Editing an antibody Fv against an ArsR family regulator

The target is an ArsR family transcriptional regulator from the Asgard group: MNKNGTWKVTPLKSCILAILEKRGGVIIENDLENSLRDMYGDFSESELNKALMTLENQGLVHVGWISKTKRRIQAMTKDMHFLAVGED

The starting antibody Fv has a heavy chain (HC) and a light chain (LC), each numbered sequentially: VH: QVQLEQSGAEVKKPGSSVKVSCKASGPGFSNSIISWVRQAPGQGLEWMGRILIFLDRTNYAQKFQGRVTFTADKSTATSYMELRSLKSEDTAVYYCARTDLDEYGNAMDVWGLGTTVTVSS VL: DIVMTQSPLSLPVIPGEPASISCRSSQSLQHGGYTIYLDWYLQKPGQSPQLLIYLLSDRASGVPDRFSGSGSGTDFTLTISRVEAEDVGVYYCLQNDLARPSTFGGGTKLEIK

Predicted complex (target, then binder):
């Protein structure tokens, strides 16, 4: 769903990959959340965590830490752009 | 603890190429960024570019685009910087530096001792 | 590329006194609620650079709390609350956002009077 509750055209996972590509392959979680609010709209922490877990299980991203409380997300595929534009 | 060991000093003629190696000791090379920074005599630091080891992705400063190539060999934990078509103004100390993505954001927290490259006739 | 301009070029100080080094970017490093990727490095005479401050204001491990970083927009400051003899060297700021080429400031040489 987008900011107004209508059906969203681009899945959350695809938005994550597009943002990673735009940001050079690595992003701190707070910056990812801000970019996602602009691109995707509202989402819950649970939805974000599920999307990240799915991407990590697929080997497309790695979720690491830069401190005990700050996550970082990094791309694990060179083909980020194609995946972000419309792949499942 | 991570240390970076760079190859020895080089004396080169104009028009030739130089390849500097940077071997990481310690864990985490495959999940790191290696940056290359040079310093001409009496001058400040000049960022040349980076290689994201986990993506095999390079970013080069515009000034060096087309003249420099970064590569890495994960099996030996070694990164390489090759600078081609050398000119006298390429005389500098060339540093490699590592970003540990787990600790210091994007910052270069470990630096090599530098490799002096002298380009002269 | 973002141009980073440091001032002063040379900063003579008396031990025990504070020092302040300025770094200015040609465009804002602050965009919305985004993280500011600004680092500070010290190069002591005859040595490789060493990290002091990352992410604008966070001290690297082992860096004394007399070093602090601050700023916003285009204006950034490294402050040393009480200069010691071991602090001599050249200080560099670096904008280090992975979305673009990184750029160093020109350096500020800190000297003891």
């Amino acid at each position: 769903m987008n900011k107004n509750g209508t059906w969203k055209v681009t899945p959350l996972k695809s938005c994550i990959l597009a943002i990673l590509e735009k940001r050079g392959g690595v992003i701190i979680e707070n910056d990812l959340e801000n970019s996602l609010r602009d691109m995707y709209g509202d989402f819950s922490e649970s939805e974000l965590n599920k999307a990240l877990m799915t991407l990590e299980n697929q080997g497309l991203v790695h979720v690491g830490w830069i401190s005990k409380t700050k996550r970082r997300i990094q791309a694990m595929t060179k083909d980020m752009h194609f995946l972000a534009v419309g792949e499942d | 603890q991570v240390q970076l060991e760079q190859s020895g000093a080089e004396v080169k003629k104009p028009g030739s190429s130089v390849k500097v190696s940077c071997k990481a000791s310690g864990p985490g090379f495959s999940n790191s960024i290696i940056s290359w920074v040079r310093q001409a005599p009496g001058q400040g630091l000049e960022w040349m570019g980076r290689i994201l080891i986990f993506l095999d992705r390079t970013n080069y400063a515009q000034k060096f685009q087309g003249r420099v190539t970064f590569t890495a060999d994960k099996s030996t934990a070694t990164s390489y910087m090759e600078l081609r078509s050398l000119k006298s103004e390429d005389t500098a100390v060339y540093y490699c530096a590592r970003t540990d993505l787990d600790e210091y954001g994007n910052a270069m927290d470990v630096w090599g001792l530098g490799t002096t490259v002298t380009v002269s006739s | 590329d973002i141009v980073m301009t440091q001032s002063p070029l040379s900063l003579p100080v008396i031990p025990g006194e504070p020092a302040s080094i300025s770094c200015r970017s040609s465009q804002s490093l602050q965009h919305g609620g985004y993280t500011i990727y600004l680092d500070w490095y010290l190069q002591k005479p005859g040595q490789s650079p060493q990290l002091l401050i990352y992410l604008l204001s966070d001290r690297a491990s082992g860096v004394p709390d007399r070093f602090s970083g601050s700023g916003s927009g285009t204006d950034f400051t490294l402050t040393i609350s009480r200069v010691e003899a071991e602090d001599v060297g050249v200080y560099y700021c670096l904008q280090n956002d992975l979305a673009r080429p990184s750029t160093f400031g020109g350096g500020t040489k800190l000297e003891i009077k």

All structures and binding effects here are computed predictions, not experimental findings.

The first design combines HC L55I + LC L98E. HC Leu55 rests against the target's Ala75, Met76 and Thr77, and LC Leu98 against its Val26. With these edits in place, the target is predicted to be engaged less well than by the starting design. No reliable bound structure emerges. A carboxylate beside a valine is a plausible cost, as is branching closer to the backbone at HC 55, but the effects cannot be separated. Both edits are dropped.

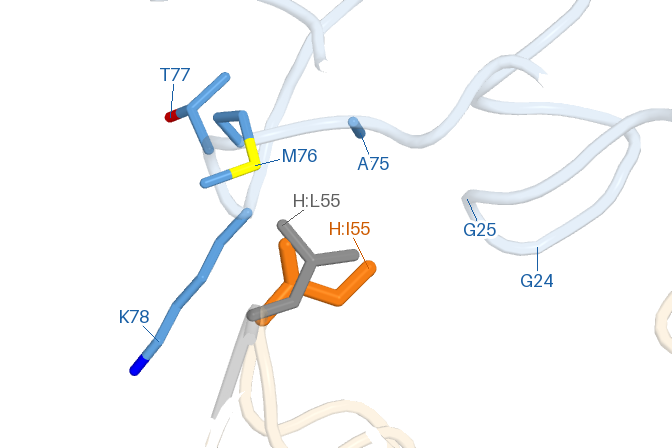
HC L55I near target Ala75, Met76, Thr77 and Lys78, with the old side chain gray, the new one orange and target residues blue. The close-ups each come from a single predicted structure, whose polar contacts are dashed; the text follows the consensus of the predictions, so the two can differ.

The next design makes LC D97F, where the aspartate only grazes target Arg23. Next to the starting design, this variant is predicted to bind worse, and it is set aside. Its placement on the target is uncertain, but removing a negative charge near an arginine may forfeit an attraction that needs little direct contact.

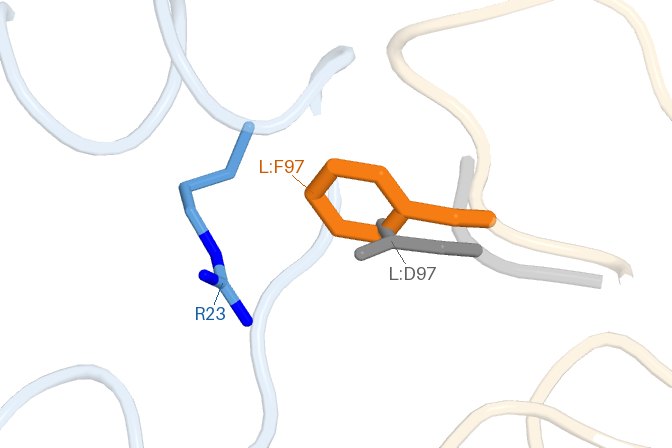
LC D97F beside target Arg23.

HC E103K reverses a charge in CDR-H3, at a glutamate that just brushes target Ile66. On this prediction, the edit would make binding stronger, and it is carried forward. The lysine also just brushes Ile66, so contacts do not explain the gain. Longer-range electrostatics or a change in the loop's preferred shape might.

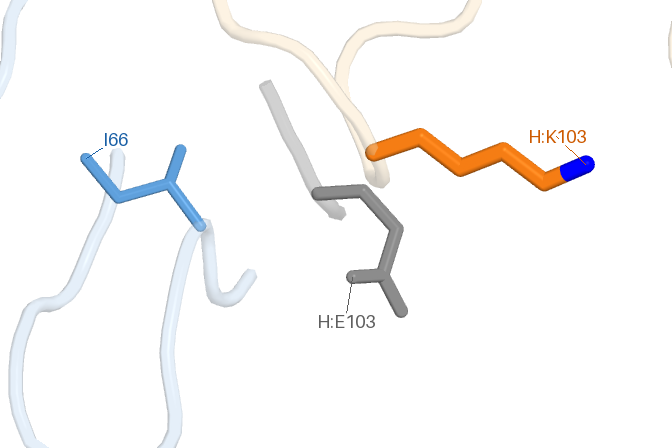
HC E103K beside target Ile66.

LC L98P replaces the CDR-L3 leucine that lies against target Val26. The edit seems to hurt predicted binding and is not kept. Proline only skims the target's Arg23, Gly24 and Val26, and a salt bridge gained between HC Asp56 and target Lys78 does not compensate. The compact ring probably cannot cover the valine as leucine does, and it may also constrain the loop.

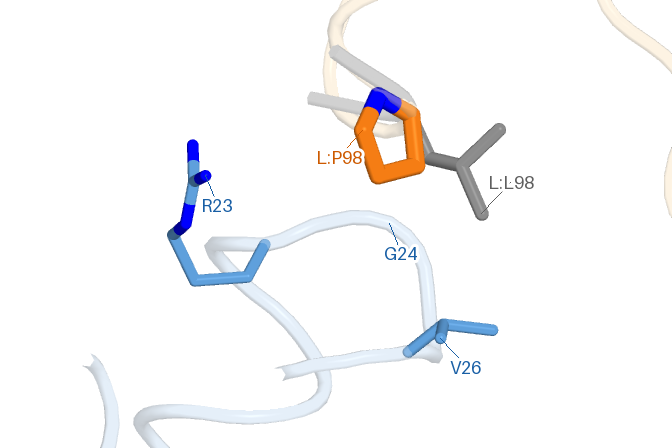
LC L98P with target Arg23, Gly24 and Val26.

HC R57Y + LC A99G changes two loops. HC Arg57 in CDR-H2 forms a salt bridge with target Glu21, while LC Ala99 in CDR-L3 sits against target Arg23. In modelled binding, the pair falls far short of the best design so far and is discarded. The tyrosine makes only glancing contact with target Lys78, as does the glycine with target Lys22, Arg23 and Gly24, although the HC Asp56 backbone gains a hydrogen bond to Lys78. The lost charge pair, the lost methyl group or both could be responsible.

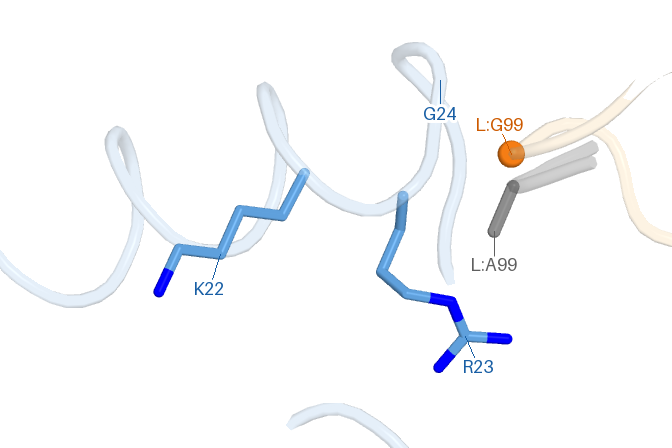
LC A99G with target Lys22, Arg23 and Gly24.

HC F54H alters a CDR-H2 phenylalanine that leans on target Val26 and Gln74 and hydrogen-bonds through its backbone to target Thr77. With histidine in place, the target is predicted to be engaged about as well as by the best design so far, which stays unchanged. The binder shifts, bringing the histidine against target Met76. HC Asp56 gains a salt bridge to target Lys78, and HC Arg57 reaches target Gly24 and the Glu21 backbone. Meanwhile HC Asp102 loses its salt bridge to target Arg72, and LC Leu55 leaves target Ile28. These gains and losses appear to cancel.

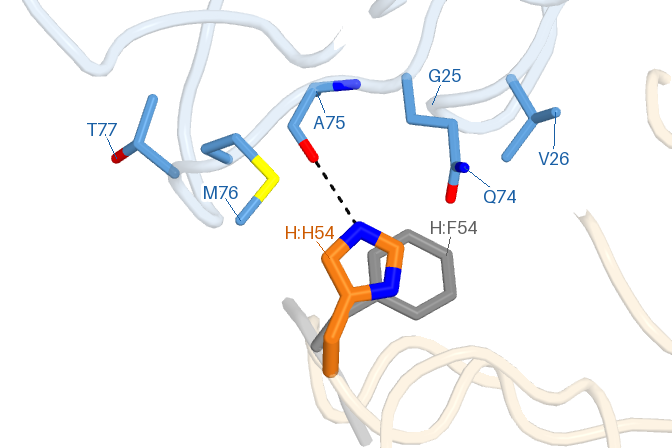
HC F54H with target Val26, Gln74, Met76 and Thr77.

LC T35D edits a CDR-L1 threonine that touches target Ile28 and hydrogen-bonds to target Asp31 through both backbone and side chain. Next to the best design so far, the variant is expected to bind far worse, so threonine stays. There is no dependable structure to inspect. The likely trouble is that a hydrogen-bond donor becomes a negative charge facing another aspartate, while the methyl group suited to Ile28 disappears.

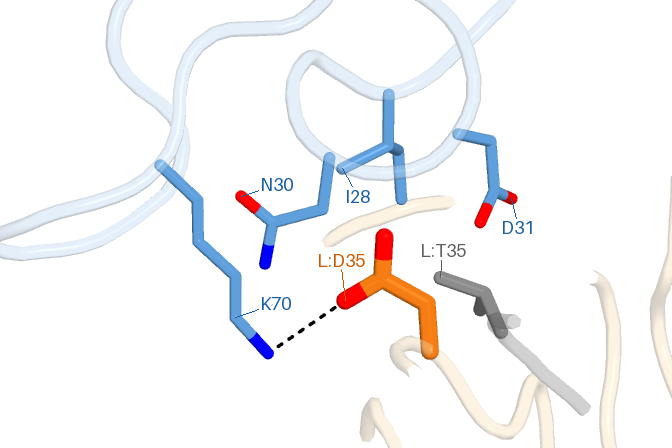
LC T35D with target Ile28, Asn30, Asp31 and Lys70.

LC Y37F removes the hydroxyl from a nearby tyrosine that rests on target Ile28. On this prediction, binding would be far weaker, and the edit is dropped. The variant cannot be placed on the target with confidence. Since the ring remains, the hydroxyl is implicated. It bonds to target Asp31 in the starting design, but that bond is not evident in the best design so far, so this explanation is tentative.

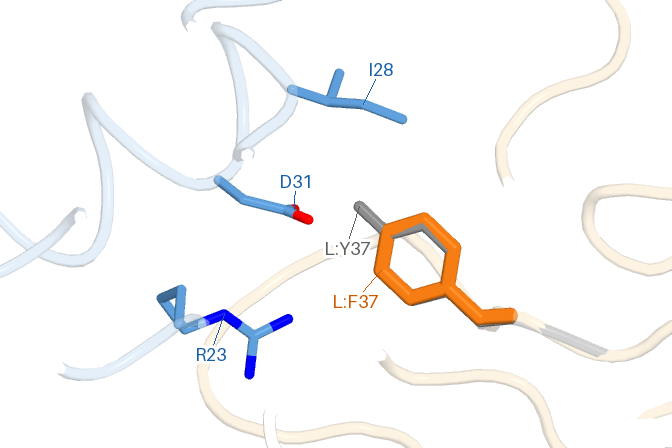
LC Y37F, laid onto the earlier design's pose, with target Arg23, Ile28 and Asp31.

HC G105Y puts a large ring on a CDR-H3 glycine that has no consistent contact with the target. The edit seems to help predicted binding and joins HC E103K. The tyrosine lies across target Val26, Ile28 and Ile66 and hydrogen-bonds to the Val26 backbone. Target Ser67 also gains hydrogen bonds with LC Tyr54 and the backbones of HC Asp102 and Lys103. The ring probably covers an underused hydrophobic patch and helps settle the rest of the loop.

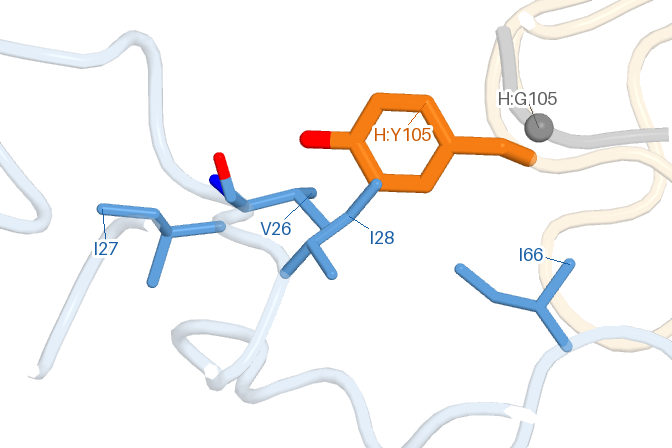
HC G105Y with target Val26, Ile27, Ile28 and Ile66.

HC F54L + LC L98Y changes two residues that both touch target Val26, with HC Phe54 also meeting target Gln74. The pair underperforms the best design so far in computed binding, and neither edit is kept. The new leucine contacts target Met76, and the new tyrosine target Gly24 and Val26. Other contacts form with the target's Arg23, Gly24 and Lys78, but HC Leu101 leaves Val26 and the CDR-H3 backbone bonds to target Ser67 vanish. Disturbing CDR-H3 may be the cost, though either edit could cause it.

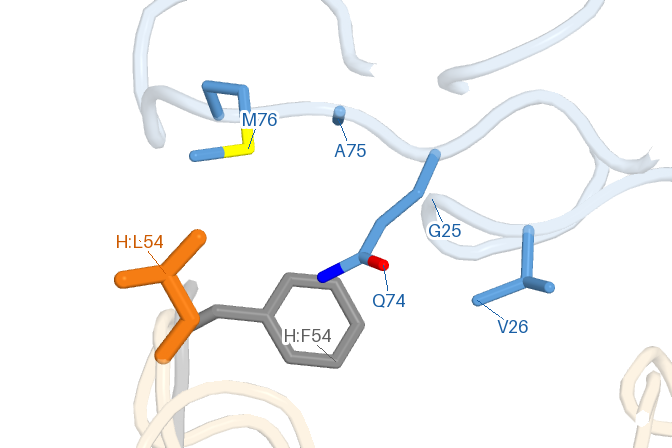
HC F54L with target Val26, Gln74 and Met76.

HC D102L replaces an aspartate that forms a salt bridge with target Arg72 and a backbone-to-backbone hydrogen bond with target Ser67. With leucine in place, the target is predicted to be engaged less well, so aspartate remains. Leucine scarcely reaches target Trp65 and Arg72. Its neighbors lose hold too: HC Leu101 of target Arg72, HC Lys103 of target Ser67 and HC Tyr105 of target Ile66. This suggests that the charge pair positions the whole loop.

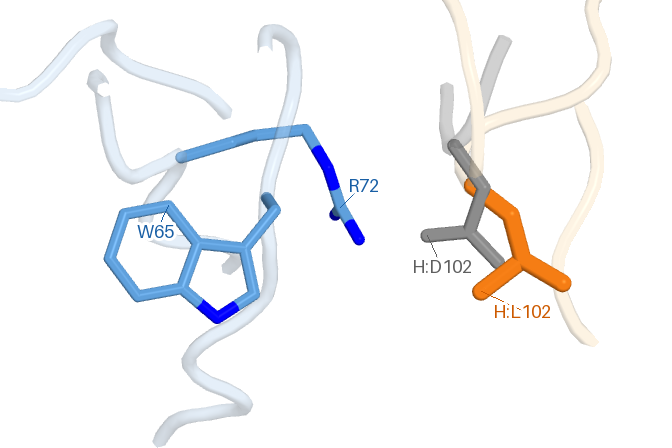
HC D102L with target Trp65 and Arg72.

HC D56S replaces a CDR-H2 aspartate that pairs with target Lys78. Next to the best design so far, the variant is predicted to bind about equally well, and it is not adopted. Serine makes no lasting target contact, while HC Tyr105 gains one with target Arg72. The lost salt bridge comes and goes across earlier designs, so it may contribute little.

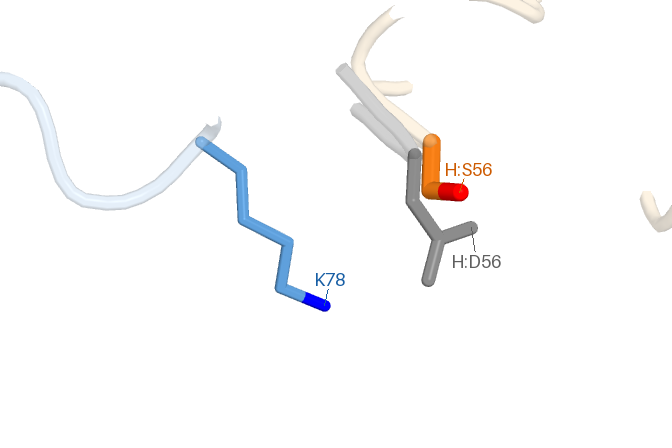
HC D56S beside target Lys78.

LC G33Q adds a side chain to a CDR-L1 glycine whose backbone hydrogen-bonds to target Asn30. On this prediction, binding would be essentially no different, and glycine stays. Glutamine keeps the same backbone bond, and its side chain apparently finds nothing useful to do.

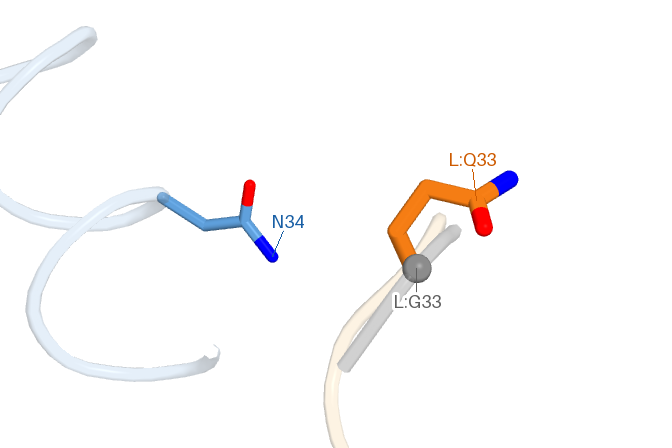
LC G33Q beside target Asn34.

HC Y105F + LC L98M revisits two positions. HC Tyr105 covers target Val26, Ile28 and Ile66 and bonds to the Val26 backbone, and LC Leu98 touches the same valine. The pair seems to help predicted binding, and both edits are carried forward. Phenylalanine gives up the hydrogen bond but keeps the packing and adds target Ile27 and Arg72, while methionine reaches target Gly24 as well as Val26. LC Tyr54 loses its bond to target Ser67. A better nonpolar fit plausibly outweighs the lost bonds, but neither edit can be credited alone.

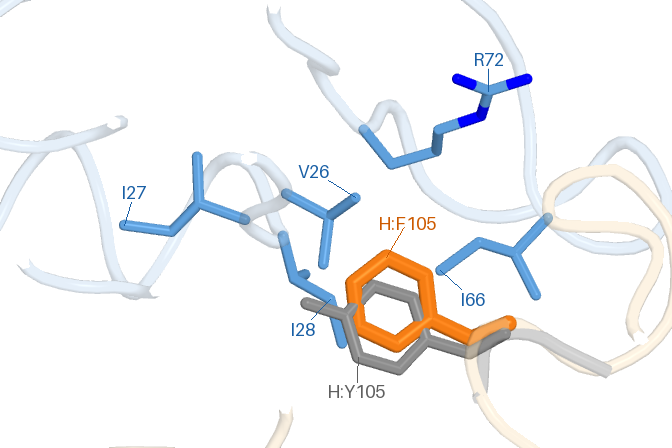
HC Y105F with target Val26, Ile27, Ile28, Ile66 and Arg72.

HC K103D exchanges the lysine whose backbone now hydrogen-bonds to target Ser67. In predicted binding it trails the best design so far and is dropped. Aspartate keeps the backbone bond, LC Tyr54 regains its bond to Ser67, and HC Leu101 loses contact with target Gln74. These changes give no clear explanation, but lysine has now outperformed both acidic residues here, which points to charge.

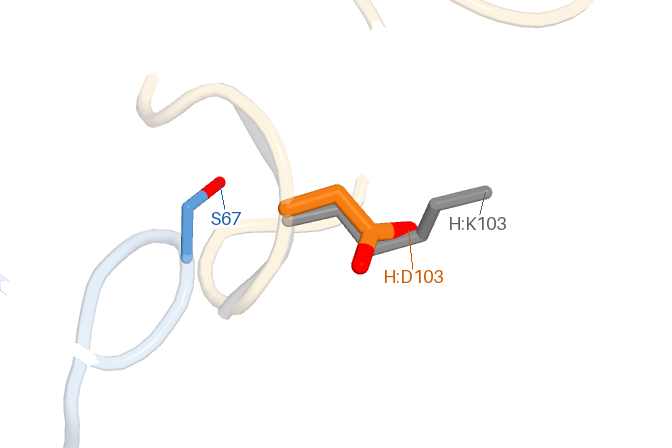
HC K103D beside target Ser67.

The best design overall carries HC E103K + HC G105F + LC L98M, has a confidently modelled interface and is predicted to bind far better than the start: VH: QVQLEQSGAEVKKPGSSVKVSCKASGPGFSNSIISWVRQAPGQGLEWMGRILIFLDRTNYAQKFQGRVTFTADKSTATSYMELRSLKSEDTAVYYCARTDLDKYFNAMDVWGLGTTVTVSS VL: DIVMTQSPLSLPVIPGEPASISCRSSQSLQHGGYTIYLDWYLQKPGQSPQLLIYLLSDRASGVPDRFSGSGSGTDFTLTISRVEAEDVGVYYCLQNDMARPSTFGGGTKLEIK

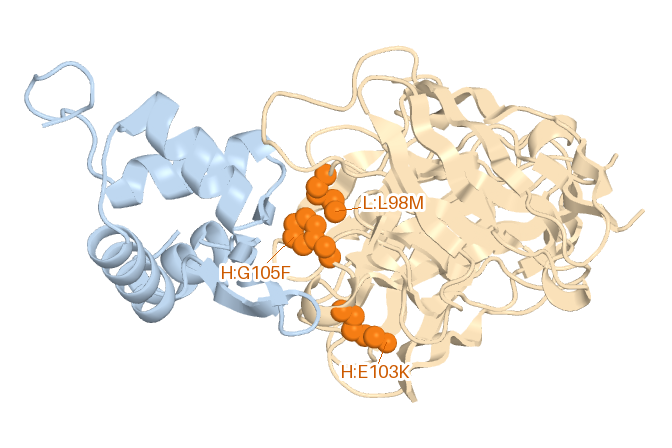
The whole final complex, with the target pale blue, the binder pale orange and the side chains that differ from the start as orange spheres.

Against this target, the predictions favor nonpolar cover for its Val26, Ile28 and Ile66. That means an aromatic ring at HC 105, supported by HC Leu101 and by leucine or methionine at LC 98. HC 54 accepts either phenylalanine or histidine. Around this core, the predictions favor matched polar partners: HC Asp102 for target Arg72, LC Asp97 for target Arg23, and the hydroxyls of LC Thr35 and Tyr37 for target Asp31. They also prefer lysine at HC 103. HC Arg57 and LC Ala99 are worth keeping, though they are tested only together, while HC 56 tolerates serine and LC 33 glutamine.

The changes to avoid are an acid at LC 35 or HC 103, a hydrophobic replacement for HC Asp102 or LC Asp97, proline at LC 98 and loss of the LC Tyr37 hydroxyl. Glutamate and tyrosine at LC 98 are also suspect, although each appears only alongside another edit.